A methionine, the second of an adjacent pair, sits where a helix gives way to a loop in the target, an ArpU family transcriptional regulator from Lactobacillus. The binder designed against it is a helical miniprotein of 64 residues. Every structure here is computed, and every verdict on binding is drawn from those models rather than from measurement.

Target sequence: MDLFADVDFDKTANRVDKLLKSKLPRLARRCGRSLTDLSSPQLSSASSHSNRTDGQERMMVNSFSIGKVVDAICQTIYHCSDTSRIVLIGNYIKYIPQEQLIMMLPYEKTYYYSQLKPIALNEFADSYDYWQDQCDVELEDKIDLHVYVDN

Starting binder sequence: DEEERLEALFRSYLEEGDADKFIDLLFAVPERAQRSKNPERRRPFLALAKSMFEIFERYRRRSQ

In silico complex, binder last:
């Protein structure tokens, strides 16, 4: 592996966006959590699965390993820089519409789309590997979110 | 004035230096605005959130 391999900034941001937009809410539900429960960066409350109803035993086993992935995602978001954290929470935890989120930020719309949001998504990708390890994500569940430039 | 009370609470959180509470308050403003179905009534709350963000950014620069 080349330690200095070039990362495709835009494709990496897109991969992170897909993870957070389409997979995170499904993963949270599968481990018995709501996205509002994810607004706090506390690992001890993230390990609780008391929101099960008449769930199957197979679902309980899967929800434990899924819980580690959700924990890693939450830790990654809440350890980003403050600006990136606001962008990520607004888009993927609070589901604030893009125009409203942009209006509450002191940045122009063009800068938000060309720089601010892609930077936040790449910042997520840069630290997600560390948090997967810290949250004991199973080897088969680990992913590298970076998309590398060919050659 | 609701905007003035929110700004005062926000400045209190800045003095405490609690970035997590500050960010939580920042998002509470647009959430309160969402209770109104009229987009025109949301604009002042979004402007308030933008002002809070600008103050937060200035505070971060001073704290090194």
């Amino acid at each position: 592996m080349d330690l200095f391999a070039d990362v495709d900034f835009d494709k990496t941001a897109n991969r992170v966006d897909k993870l957070l937009k389409s997979k995170l809410p499904r993963l949270a539900r599968r481990c018995g959590r709501s996205l509002t429960d994810l607004s706090s960066p506390q690992l001890s409350s993230a390990s609780s699965h008391s929101n099960r109803t008449d769930g199957q035993e197979r679902m309980m086993v899967n929800s434990f390993s899924i819980g580690k992935v959700v924990d890693a995602i939450c830790q990654t978001i809440y350890h980003c820089s403050d600006t990136s954290r606001i962008v990520l929470i607004g888009n993927y935890i609070k589901y604030i519409p893009q125009e409203q989120l942009i209006m509450m930020l002191p940045y122009e719309k063009t800068y938000y789309y060309s720089q601010l949001k892609p930077i936040a998504l790449n910042e997520f990708a840069d630290s997600y590997d560390y948090w997967q390890d810290q949250c004991d994500v199973e080897l088969e569940d680990k992913i590298d979110l970076h998309v590398y430039v060919d050659n | 004035d609701e905007e003035e009370r929110l700004e005062a609470l926000f400045r209190s959180y800045l003095e405490e230096g609690d970035a997590d509470k500050f960010i939580d308050l920042l998002f509470a403003v647009p959430e309160r605005a969402q209770r109104s179905k009229n987009p025109e009534r949301r604009r002042p709350f979004l402007a308030l959130a933008k002002s809070m963000f600008e103050i937060f950014e200035r505070y971060r620069r001073r704290s090194q």

Each variant is built on the current lead and compared with it. At first that is the starting binder, which the modelling cannot place on the target with confidence. Substitutions always belong to the binder.

## Positions 23 and 46

Can we order I23E with L46F without worrying about losing predicted binding? No, binding likely drops. The variant puts a charge in place of a hydrophobic side chain on helix 2 and an aromatic ring on helix 3. Neither design docks reliably, so no contact explains the drop.

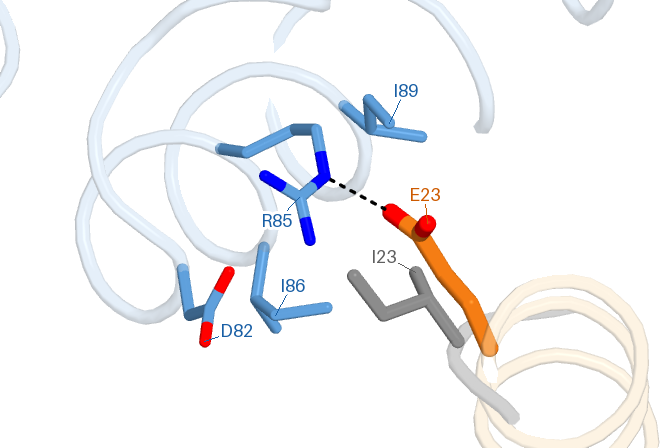
I23E near target D82, R85, I86 and I89, with the old side chain gray, the new one orange and target residues blue. Each close-up shows one of several predicted models, with close polar atoms joined by dashes; a bond that most other predictions lack is treated as absent in the text.

## Positions 43 and 56

Does the R43S and F56Q variant show enhanced predicted affinity over the current lead? No, it is diminished. Helix 3 gives up a positive charge and an aromatic ring for neutral polar groups. With the binder's placement still uncertain, we cannot tell which loss matters.

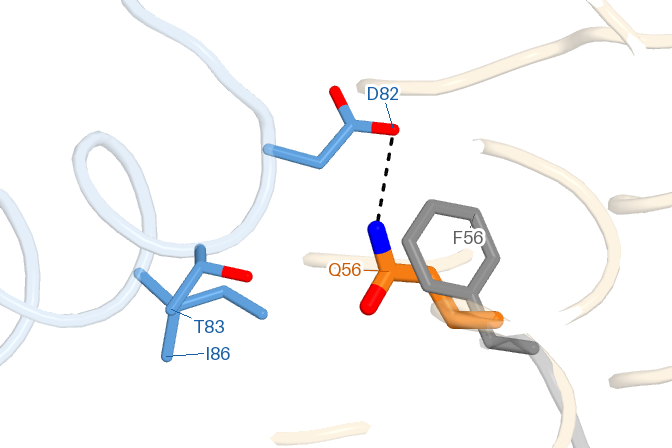
F56Q near target D82, T83 and I86.

## Positions 23 and 50

Is any binding benefit expected from I23K with K50L? None; the pair is a predicted liability. Helix 2 gains a lysine while helix 3 trades one for leucine. Net charge is preserved, but there are no dependable contacts to interpret.

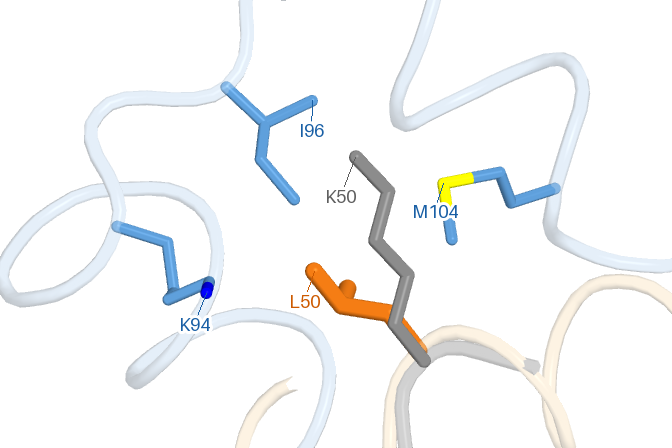
K50L near target K94, I96 and M104, with the old binder laid onto the new pose.

## Position 31

Does the E31D variant still hold onto the target as well in the model? No, it holds on less well. Aspartate keeps the negative charge on helix 2, but it is shorter and less favorable in a helix. Either could matter, and the unsettled pose cannot decide between them.

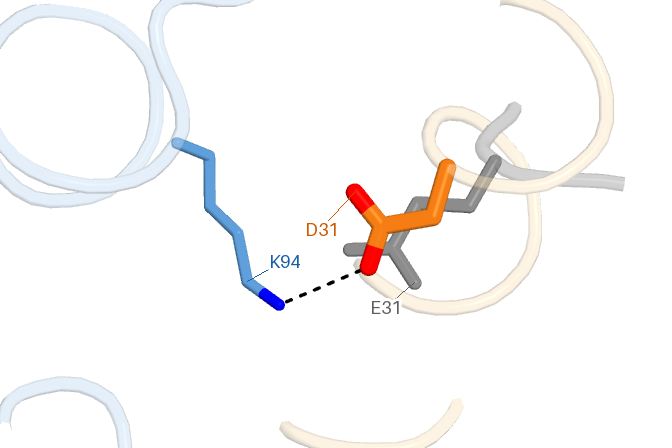
E31D near target K94.

## Positions 49 and 54

How do A49R and E54Q alter the way the binder recognises the target? Predicted recognition worsens. Both make helix 3 more positive, and arginine adds considerable bulk. No trustworthy interface emerges to show why that hurts.

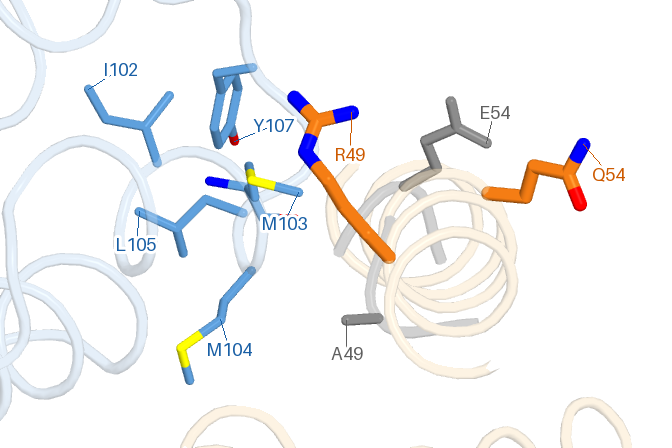
A49R and E54Q near target I102, M103, M104, L105 and Y107, with the old binder laid onto the new pose.

## Positions 19, 34 and 46

What is the binding consequence of A19L, Q34H and L46I? The prediction is reduced binding. Helix 2 receives a larger hydrophobic group and an imidazole ring, while helix 3 gets a side chain branched next to the backbone. The docking remains too uncertain to single out a cause.

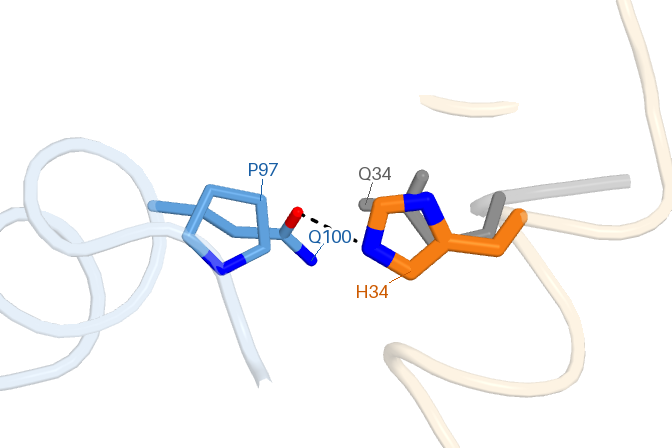
Q34H near target P97 and Q100.

## Position 23

Can we order I23N without risking predicted binding? No, binding likely drops. Glutamate, lysine and now asparagine have all fared worse here on helix 2, and this time the substitution stands alone. That suggests a preference for a hydrophobic side chain, though no reliable contacts confirm it.

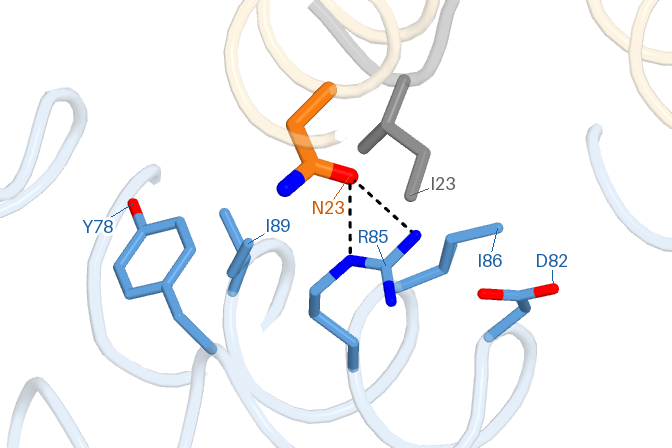
I23N near target Y78, D82, R85, I86 and I89.

## Positions 26, 49 and 56

Does the L26F, A49G and F56A variant show enhanced modelled affinity? No, it is comparable. Helix 2 gains a ring, while helix 3 loses a ring and a methyl group. A tie between two poorly placed binders says little about any one substitution.

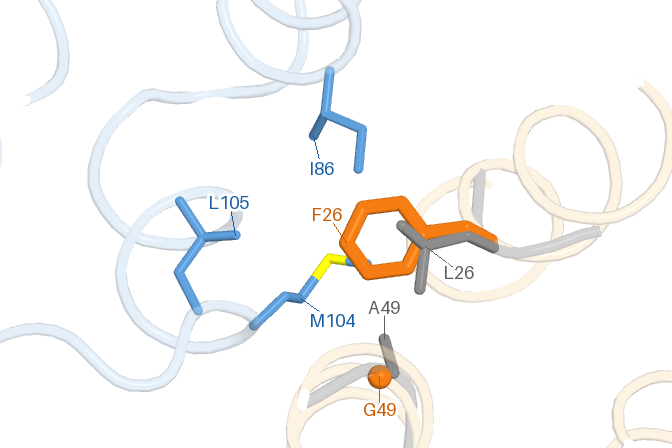
L26F and A49G near target I86, M104 and L105.

## Position 54

Is any binding benefit expected from E54L? No benefit and no harm are predicted. Replacing an acid with leucine on helix 3 leaves the docking unresolved, and the starting binder remains the current lead.

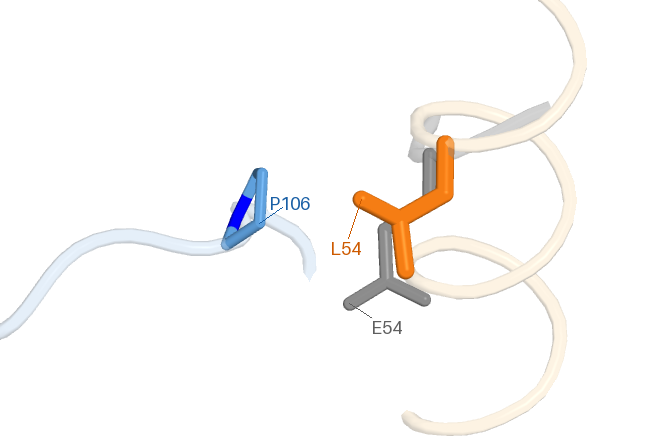
E54L near target P106.

## Positions 26 and 34

Does the L26F and Q34N variant hold onto the target as well in the model? Yes, and far better, so it becomes the current lead. The binder now settles into a well-defined pose. On helix 2, F26 lies against target I86 and M104, and N34 hydrogen-bonds to target Q100.

A broad ring plausibly suits those nonpolar side chains, while the shorter amide finds a polar partner. Yet L26F brought no gain alongside A49G and F56A, and Q34N is untested alone, so the credit goes to the pair.

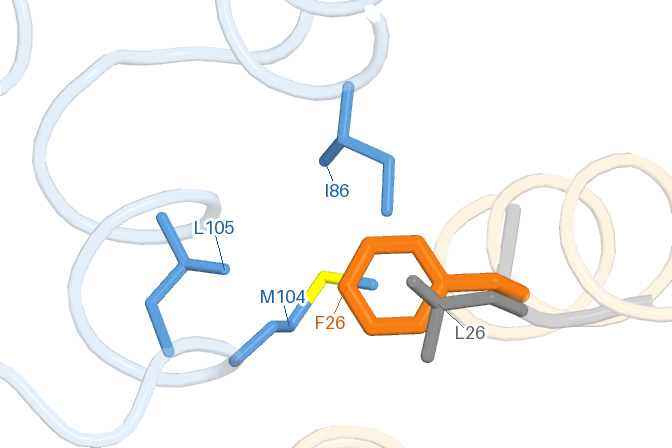
L26F near target I86, M104 and L105.

## Positions 26 and 62

How do F26Y and R62H alter recognition of the target? Predicted recognition is essentially unchanged. Tyrosine keeps the ring against target I86 and M104 and adds a hydrogen bond to the M104 backbone. Position 62, on helix 3, makes no lasting contact either way.

Elsewhere, binder R43 meets target M103, but binder R60 approaches the like charge of target R85. These effects may cancel, and the current lead stays.

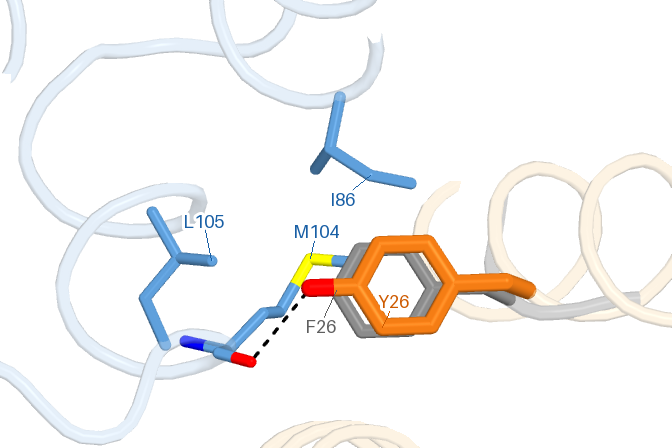
F26Y near target I86, M104 and L105.

## Positions 46 and 49

What do L46T and A49G mean for binding? Predicted binding is greatly reduced, and both are set aside. On helix 3, L46 rests against target Q100, M103 and M104, whereas threonine reaches only M103. A49 also packs against M104, which glycine merely grazes.

Withdrawing from this methionine at both positions is a plausible cause. Threonine and glycine are also weaker helix formers than the residues they replace.

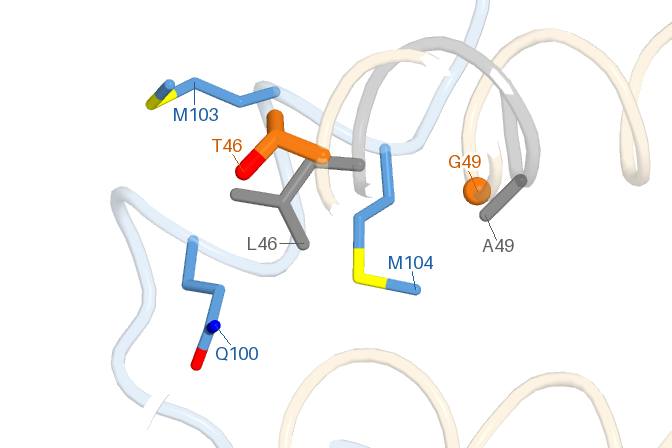
L46T and A49G near target Q100, M103 and M104.

## Positions 27 and 30

Can we order F27L with P30A without worrying about predicted binding? Yes, binding should improve, and both enter the current lead. Leucine retains the ring's contacts with target I86, I89 and K94 but gives up G90 and I96. Alanine keeps proline's contacts with target I96 and M104, and trades packing against Q100 for a backbone hydrogen bond to it.

Removing a proline may let helix 2 seat more comfortably, though neither substitution is isolated. Binder I23, F26 and N34 gain contact with target D82, L105 and P97, respectively, while binder A49 eases away from target M104 and binder F53 from target T83.

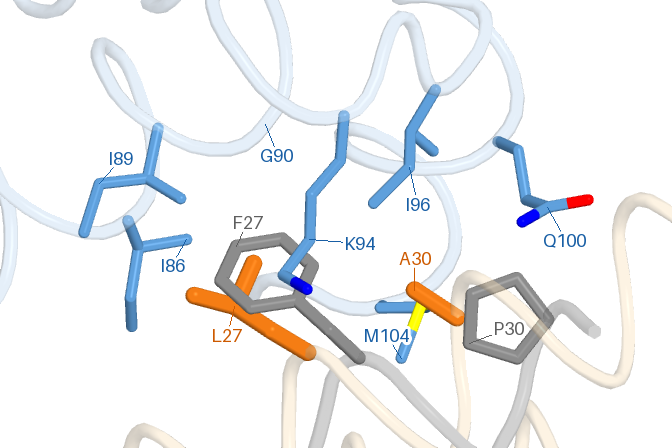
F27L and P30A near target I86, I89, G90, K94, I96, Q100 and M104.

## Position 56

Does the F56K variant show enhanced predicted affinity over the current lead? Yes, it is enhanced, and K56 is carried forward. Phenylalanine on helix 3 lies against target D82 with no charge to offer that acid. Lysine keeps the packing and adds a salt bridge, which probably explains the gain.

Binder F53 also regains target T83. The improvement comes even though binder R60 loses its bonds to target D82 and T83, and binder E57 its hydrogen bond to target Y107.

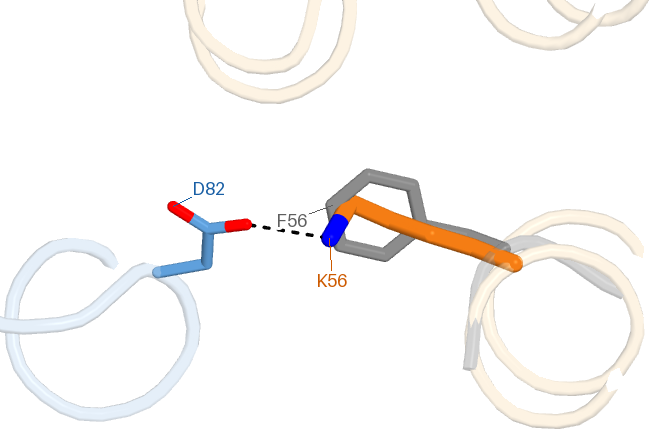
F56K near target D82.

## Positions 49 and 54

Is any binding benefit expected from A49G with E54I? The model shows neither benefit nor harm, so the current lead stays. A49 now only brushes target M104, leaving glycine little to lose. Isoleucine leans on target P106 as glutamate does, suggesting that this contact needs no charge.

New contacts from binder L27, N34 and F53 to target I96, Q100 and Y107, respectively, bring no net gain.

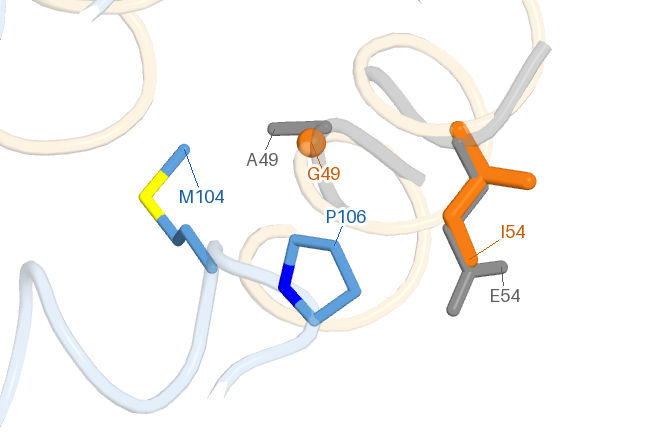
E54I and A49G near target M104 and P106.

## Positions 19, 27 and 34

Does the A19R, L27M and N34Q variant hold on as well in the model? Yes, about as well, and it is not adopted. All three sit on helix 2. Where alanine scarcely reaches target D82, arginine forms a salt bridge and also hydrogen-bonds to the backbone of target Y78 and C80. Methionine keeps leucine's contacts with target I86, I89 and K94. Glutamine keeps target P97 and adds I96 and a hydrogen bond to the Y95 backbone.

Binder D24 also pairs with target R85. However, R19 crowds that same positive charge, binder E57 nears the like-charged target D82, and binder I23 loses target I86. These costs may offset the new bonds.

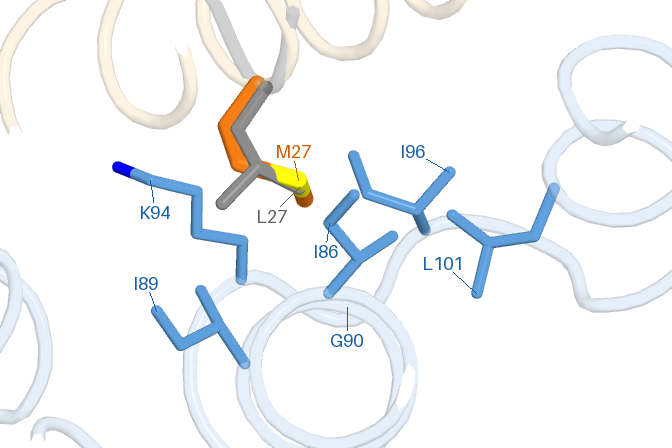
L27M near target I86, I89, G90, K94, I96 and L101.

## Positions 19, 46 and 52

How do A19S, L46S and M52Y alter recognition of the target? Predicted recognition improves, and all three join the current lead. S19 hydrogen-bonds to target D82 without bringing a positive charge near R85. S46 gives up leucine's contact with target M103, but stays against M104 and hydrogen-bonds to Q100. Position 52, on helix 3, has no persistent target contact before or after, and binder A30 loses its backbone bond to Q100.

Position 46 apparently need not be large. Serine engages Q100 and M104 where threonine did not, although different accompanying substitutions prevent a clean comparison or credit to any one residue.

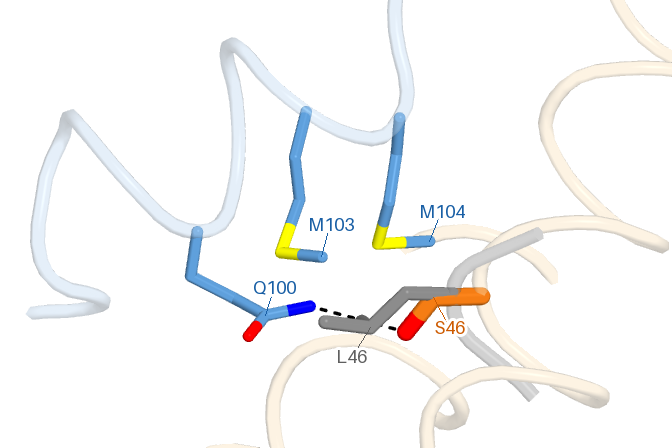
L46S near target Q100, M103 and M104.

## Position 23

What is the binding consequence of I23V? Predicted binding is about the same, so I23 stays. Valine touches target D82, R85 and I86 just as isoleucine does, although binder E31 stops packing against target K94. A slightly smaller hydrophobic side chain seems sufficient.

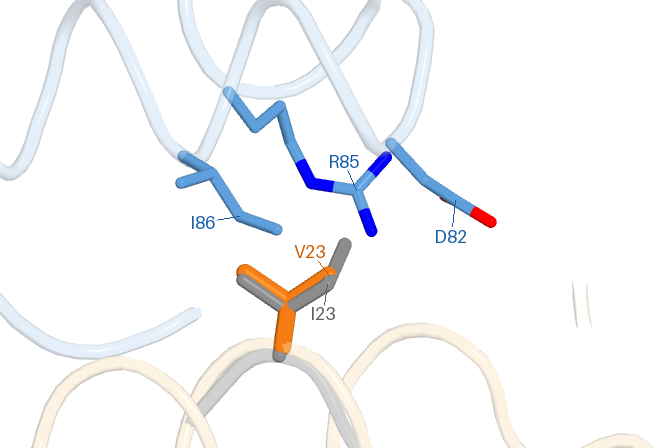
I23V near target D82, R85 and I86.

## What the target asks of a binder

The best design overall carries A19S, L26F, F27L, P30A, Q34N, L46S, M52Y and F56K. It has a confidently modelled interface and is predicted to bind far better than the start.

Final binder sequence: DEEERLEALFRSYLEEGDSDKFIDLFLAVAERANRSKNPERRRPFSALAKSYFEIKERYRRRSQ

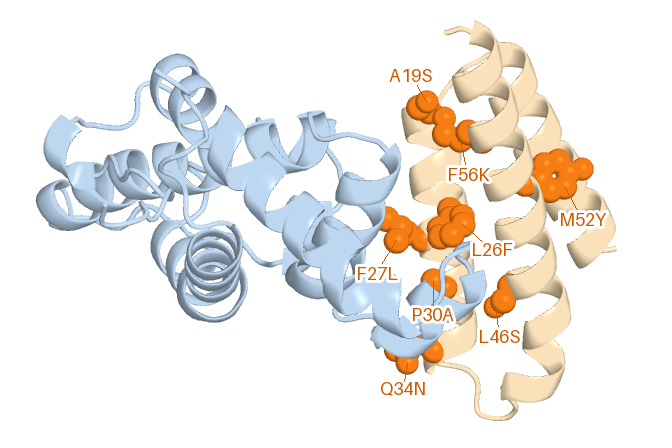
The whole final complex, with the target pale blue, the binder pale orange and side chains that differ from the start as orange spheres.

The predictions favor nonpolar cover over target I86, I89, I96, M104, L105 and P106. Binder helix 2 supplies isoleucine or valine at 23, an aromatic ring at 26, leucine or methionine at 27, and compact V29 and A30. Helix 3 adds F53 and the carbon chains of K50 and E54, with binder N34 resting on target P97.

Around that cover, the models favor matched polar partners. Target D82 takes a lysine at binder 56, the clearest single gain, and a serine at 19. Target R85 and K94 pair with binder D20 and E31, respectively, and target Q100 with a serine at binder 46.

The predictions argue against polar or charged residues at 23 and against shortening E31, though that evidence comes from uncertain poses. They also caution against giving up contact with target M104 at both 46 and 49, and against adding bonds that bring like charges close to target D82 or R85.